# Fitting an antibody Fv to a JAB domain protein

How can a binder cover exposed hydrophobic side chains while satisfying the polar and charged groups between them? That is the problem at this site on a JAB domain-containing protein from Candidatus Bathyarchaeota. All structures and outcomes here come from prediction, not measurement.

Target: MISDLDKVILIERAVIESVLSYAQMLHPREAILLLKGKVDKQRILVNDTWIPPLATHGNTFSTFPLHMLPMDFSIIGVAHSHPSGALRPSVTDLNKFYGRVMVIVAYPYRSEKNIAIFDREGNRLKYEIV

Starting Fv: VH: QVQLQESGPGLVKPSETLSLTCTVSGFTVSLNAWHWVRQAPGKGLEWLGVIIFPQLKIYNTPFTSRLTISVDTSKNQFSLKLSSVTAADTAVYYCARVHQRSFDHWGQGTLVTVSS VL: EIVLTQSPDFQSVTPKEKVTITCRASQSVRKYLHWYQQKPDQSPKLLIKHASTLMSGIPSRFSGSGSGTDFTLTINSLEAEDAATYYCQQSYSFPLTFGQGTKLEIK

HC and LC mark the binder's heavy and light chains, and residues without either label belong to the target. Numbering runs sequentially along each chain. Each mutant is compared with the parent sequence, the best design so far, and only improvements are carried forward.

## CDR-H2 and the target helix

Problem: What does HC Q55R do in CDR-H2?

Solution: Computed binding goes up sharply. The glutamine only grazes target D48, whereas arginine forms a salt bridge with it and hydrogen-bonds to the N47 backbone. A long, positive side chain appears to suit this acidic spot. The mutation enters the parent sequence.

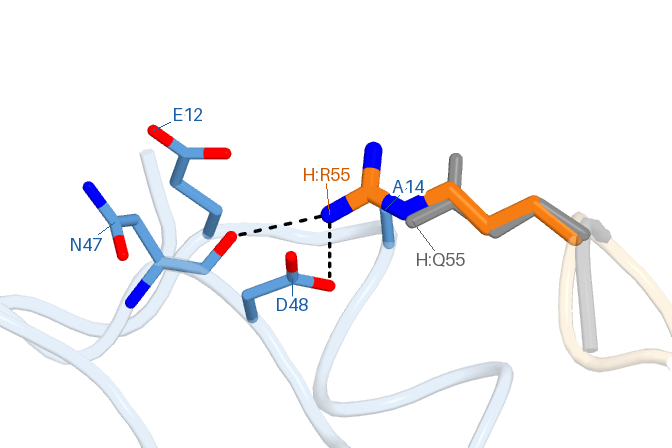
HC Q55R, with the old side chain in gray, the new one in orange and target E12, A14, N47 and D48 in blue. Throughout, dashed lines are the polar contacts of just the one model drawn; the text follows the consensus of the predictions, so the two can differ.

Problem: How does HC I52M, in the same loop, fare?

Solution: This mutant is expected to be a much weaker binder. Isoleucine rests against S21, Y22 and M25, but methionine keeps only the last two. HC L31 also leaves E17 and L20, and HC F53 loses its backbone hydrogen bond to S21. The branched isoleucine may help seat both loops.

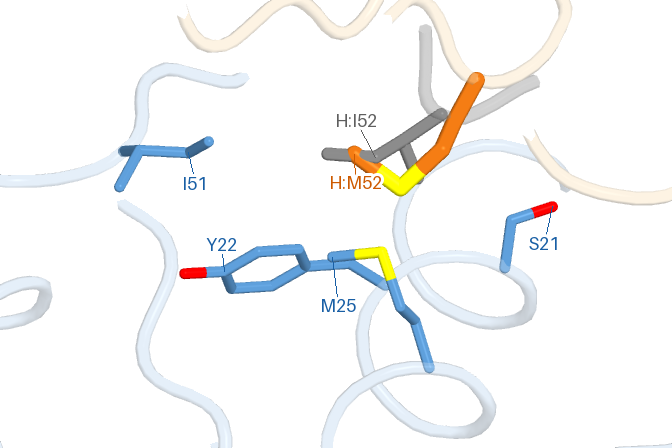
HC I52M beside target S21, Y22, M25 and I51.

Problem: What follows when HC F53G removes a ring from CDR-H2?

Solution: The modelled interaction gets stronger. Glycine gives up the phenylalanine's packing against E17 and its backbone bond to S21. In exchange, HC S30 hydrogen-bonds to E17, and both HC S30 and HC N32 gain backbone bonds to S21. Removing the ring plausibly lets CDR-H1 settle against the helix. The glycine is kept.

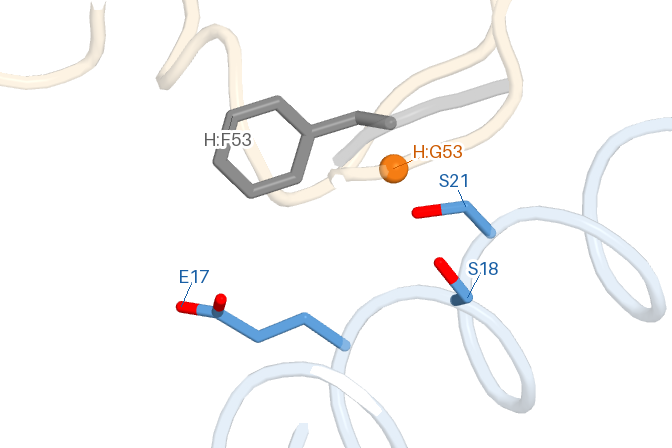
HC F53G near target E17, S18 and S21.

## Across the heavy-chain loops

Problem: What happens with HC L31I in CDR-H1 plus HC H99R in CDR-H3?

Solution: The pair is predicted to impair binding. Isoleucine still touches E17, but HC positions 30 and 31 lose their backbone bonds to S21. Arginine lacks the histidine's hydrogen bond and packing with Q24. Either mutation could be responsible.

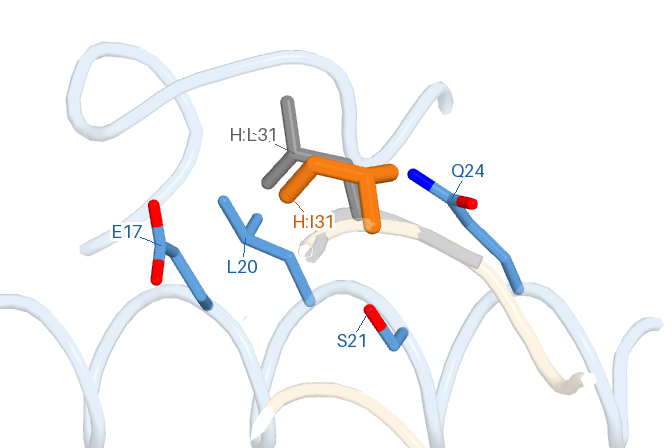
HC L31I with target E17, L20, S21 and Q24.

Problem: How does HC I52Y combine with HC R101S in CDR-H3?

Solution: Computed binding goes down steeply. Tyrosine keeps the isoleucine's partners, yet nearby HC P54 comes away from E17 and S18, perhaps displaced by the larger ring. Serine retains the backbone bond to M25 but drops the arginine's contacts with L26 and H27. The two effects cannot be separated.

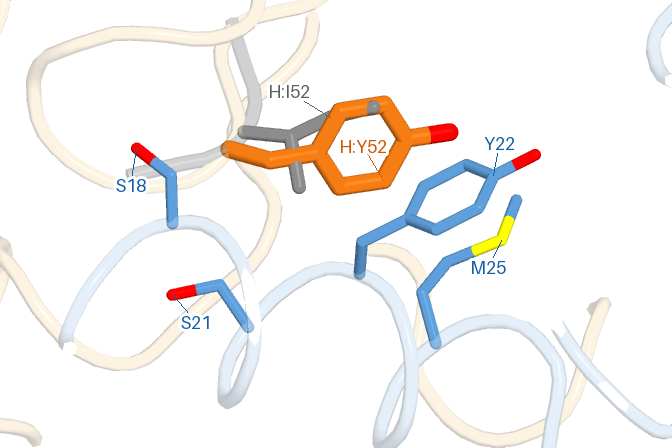
HC I52Y with target S18, S21, Y22 and M25.

Problem: What comes of two new aromatics, HC S30Y in CDR-H1 and HC L56F in CDR-H2?

Solution: The modelled interaction gets much weaker. Phenylalanine meets the same patch as leucine, including Y22, L33, W50 and I51, and tyrosine still bonds to E17. However, HC positions 30, 32 and 52 lose backbone bonds to the helix. Extra bulk at either site may unseat the loops.

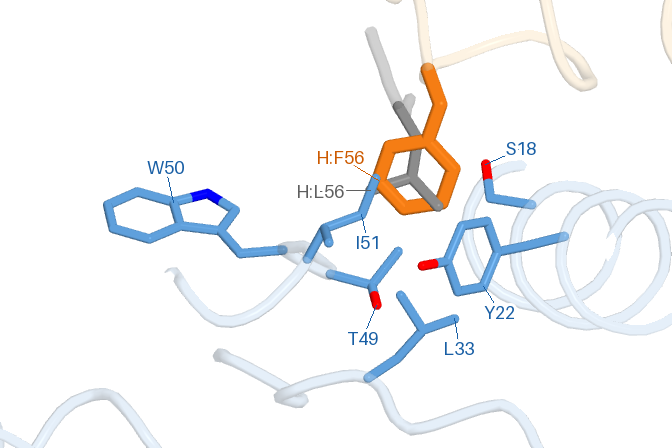
HC L56F among target S18, Y22, L33, T49, W50 and I51.

Problem: What does HC L31S do on its own?

Solution: It is expected to give a weaker binder. Serine loses the leucine's packing against E17 and its backbone bond to S21, and HC S30 also lets go of S21. Since the isoleucine mutant loses the same two bonds, leucine's particular shape probably helps position this backbone.

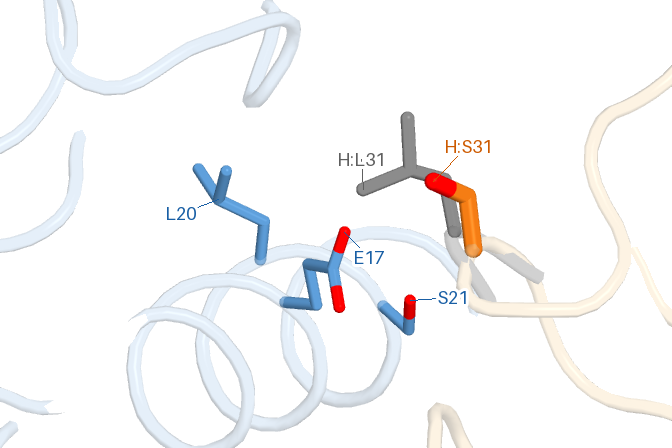
HC L31S beside target E17, L20 and S21.

## CDR-H3 and the light chain

Problem: How does HC's partner chain respond to LC S93H in CDR-L3?

Solution: Computed binding is essentially unchanged. Histidine lies against H57, as serine does, and adds a hydrogen bond to its backbone, while LC Y92 loses contact with G58. The gain and loss may cancel.

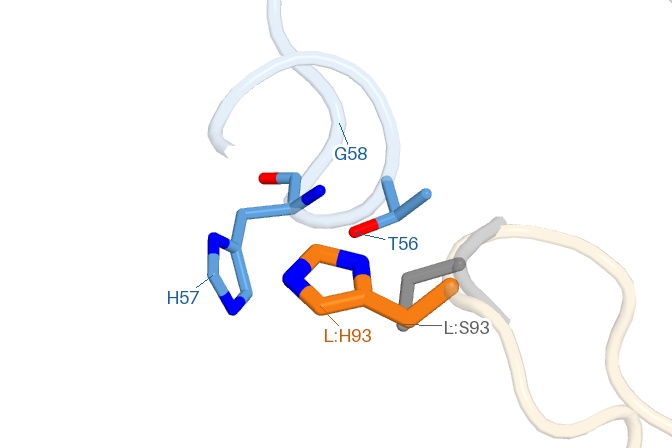
LC S93H with target T56, H57 and G58.

Problem: What if HC Q100N shortens an amide side chain in CDR-H3?

Solution: The modelled interaction holds steady. Asparagine preserves the backbone bond to Q24 and the contact with H27, and adds another hydrogen bond to Q24. Such a bond may gain little if it merely replaces one to water.

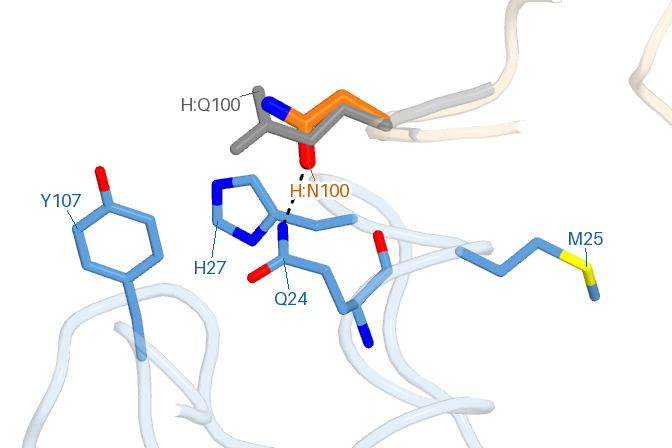
HC Q100N near target Q24, M25, H27 and Y107.

Problem: What happens when HC Q100E and HC R101Q shift the loop's charge?

Solution: Together they are predicted to improve binding. Both positions keep their hydrogen bonds to the target backbone from Q24 to L26. LC S91 and LC Y92 gain backbone bonds to R29, and LC S93 trades contact with H57 for a bond to T56. A more negative loop may better suit the nearby positive R29, though neither mutation is tested alone. Both join the parent sequence.

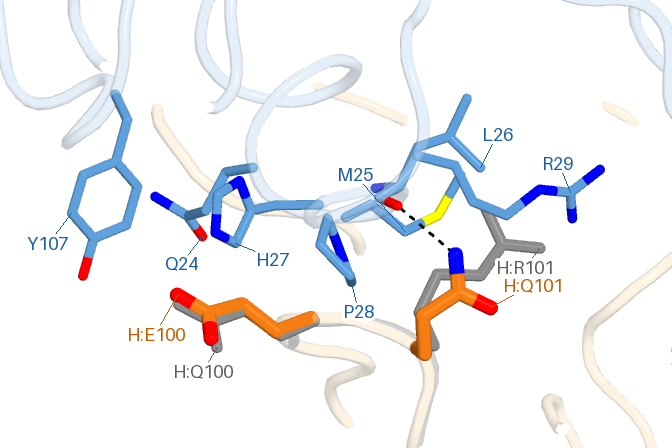
HC Q100E and HC R101Q with target Q24, M25, L26, H27, P28, R29 and Y107.

Problem: What is the effect of HC V98I in CDR-H3 with LC Y32V in CDR-L1?

Solution: Predicted binding stays about level. Isoleucine covers M25 as valine does. The light chain loses the tyrosine's contact with R29 and the bond from LC S91, but LC R30 also no longer sits near that like charge, which may compensate.

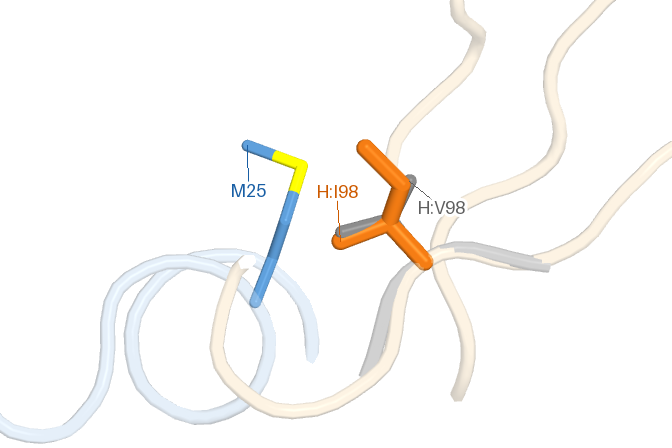
HC V98I beside target M25.

## From the helix to the target's T56 region

Problem: How does HC P54V in CDR-H2 fare alongside LC S93N?

Solution: This mutant is expected to bind much like the parent sequence. Valine keeps the proline's contact with A14 but not E17 or S18, and several backbone bonds to the helix disappear. Asparagine exchanges T56 for H57 and G58. The contacts do not clearly explain why so little changes overall.

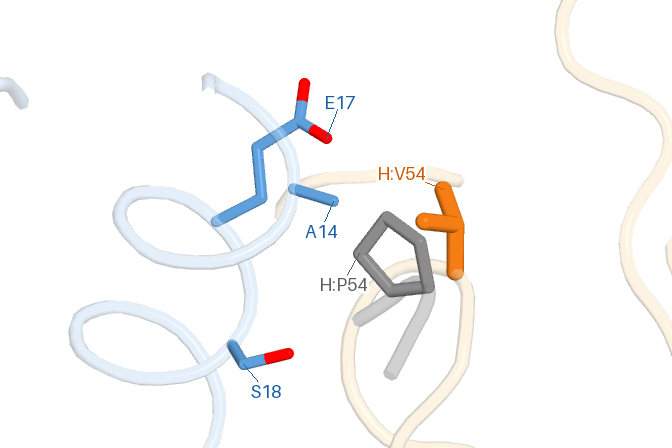
HC P54V with target A14, E17 and S18.

Problem: What does HC H99Q change in CDR-H3?

Solution: Computed binding hardly moves. Glutamine still leans on Q24 but lacks the histidine's hydrogen bond, suggesting that this bond matters little while the packing remains.

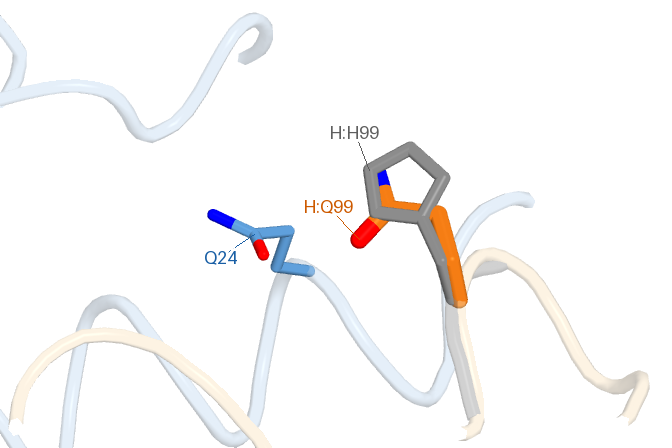
HC H99Q next to target Q24.

Problem: What follows from placing a large ring in CDR-H2 with HC P54W?

Solution: The modelled interaction is about as strong as before. Tryptophan keeps A14 and replaces packing against E17 and S18 with hydrogen bonds, while HC R55 loses A14 and S18. This position seems to accommodate quite different shapes.

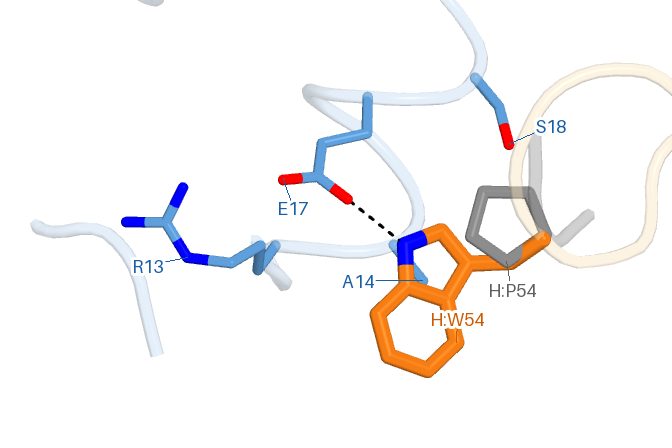
HC P54W near target R13, A14, E17 and S18.

Problem: How do HC L56Y and HC Q101W perform together?

Solution: They are predicted to impair binding. Tyrosine bonds to the I51 backbone but abandons the leucine's contacts with S18, Y22, L33 and T49. Tryptophan retains the glutamine's contacts and adds R29. A poor fit at HC position 56 is plausible, but this pair cannot establish it.

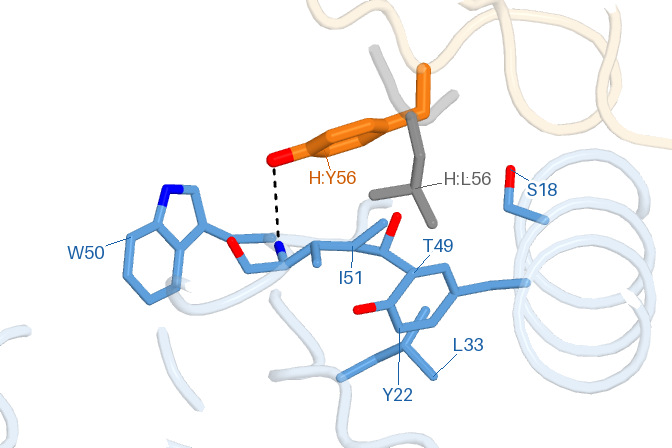
HC L56Y among target S18, Y22, L33, T49, W50 and I51.

Problem: What results from HC I58F in CDR-H2 plus LC Y32N?

Solution: No real shift in binding is predicted. Phenylalanine touches T56 in place of I51, and asparagine scarcely reaches R29. HC Q101 picks up contact with R29, possibly offsetting the missing tyrosine.

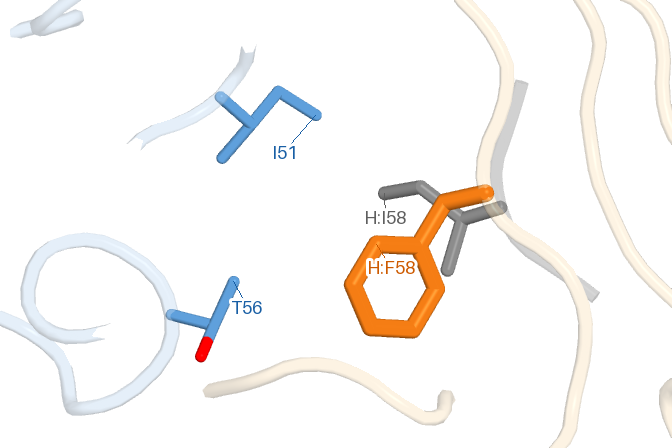
HC I58F with target I51 and T56.

Problem: What do HC S30E and LC S93G do together?

Solution: Computed binding remains about the same. Glutamate loses the serine's hydrogen bonds and sits against the like-charged E17, while glycine drops the bond to T56. These changes look unfavorable, so the contacts leave the outcome unexplained.

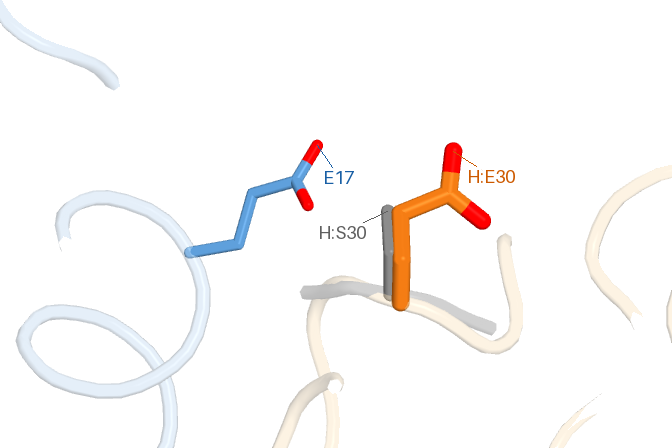
HC S30E beside target E17.

## The whole interface

The best design carries HC F53G, HC Q55R, HC Q100E and HC R101Q. It is expected to be a much stronger binder than the starting Fv, and its interface is modelled with confidence.

Final Fv: VH: QVQLQESGPGLVKPSETLSLTCTVSGFTVSLNAWHWVRQAPGKGLEWLGVIIGPRLKIYNTPFTSRLTISVDTSKNQFSLKLSSVTAADTAVYYCARVHEQSFDHWGQGTLVTVSS VL: EIVLTQSPDFQSVTPKEKVTITCRASQSVRKYLHWYQQKPDQSPKLLIKHASTLMSGIPSRFSGSGSGTDFTLTINSLEAEDAATYYCQQSYSFPLTFGQGTKLEIK

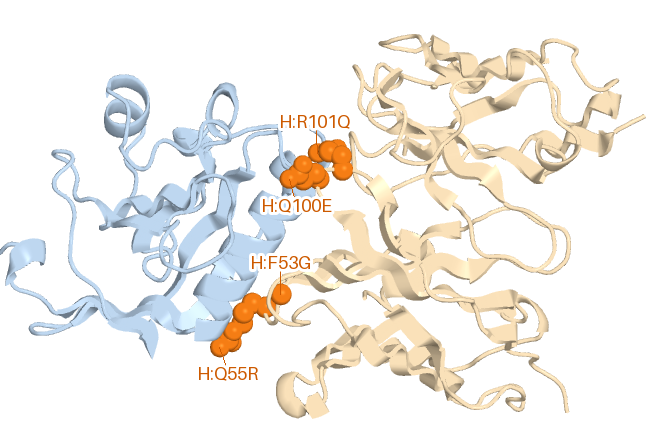
The final complex, with the target in pale blue, the binder in pale orange and side chains that differ from the start as orange spheres.

The predictions favor a snug aliphatic core, with HC I52 against S21, Y22 and M25, and HC L56 in the patch around Y22, L33, W50 and I51. Along the helix, they favor glycine over phenylalanine at HC 53 and leucine at HC 31, a combination that goes with CDR-H1 backbone bonds to S21.

Arginine is preferred at HC 55, where it finds an acidic partner: D48 at first, and E12 in the final model. At HC 100 and HC 101, the favored pair is glutamate and glutamine, which hold the target backbone from Q24 to L26 while CDR-L3 engages R29.

HC positions 54, 58 and 98 and LC positions 32 and 93 appear tolerant of the changes tried. The models argue against methionine at HC 52 and serine at HC 31. They also caution against aromatic rings at HC 52 and HC 56, although that evidence comes only from paired mutations.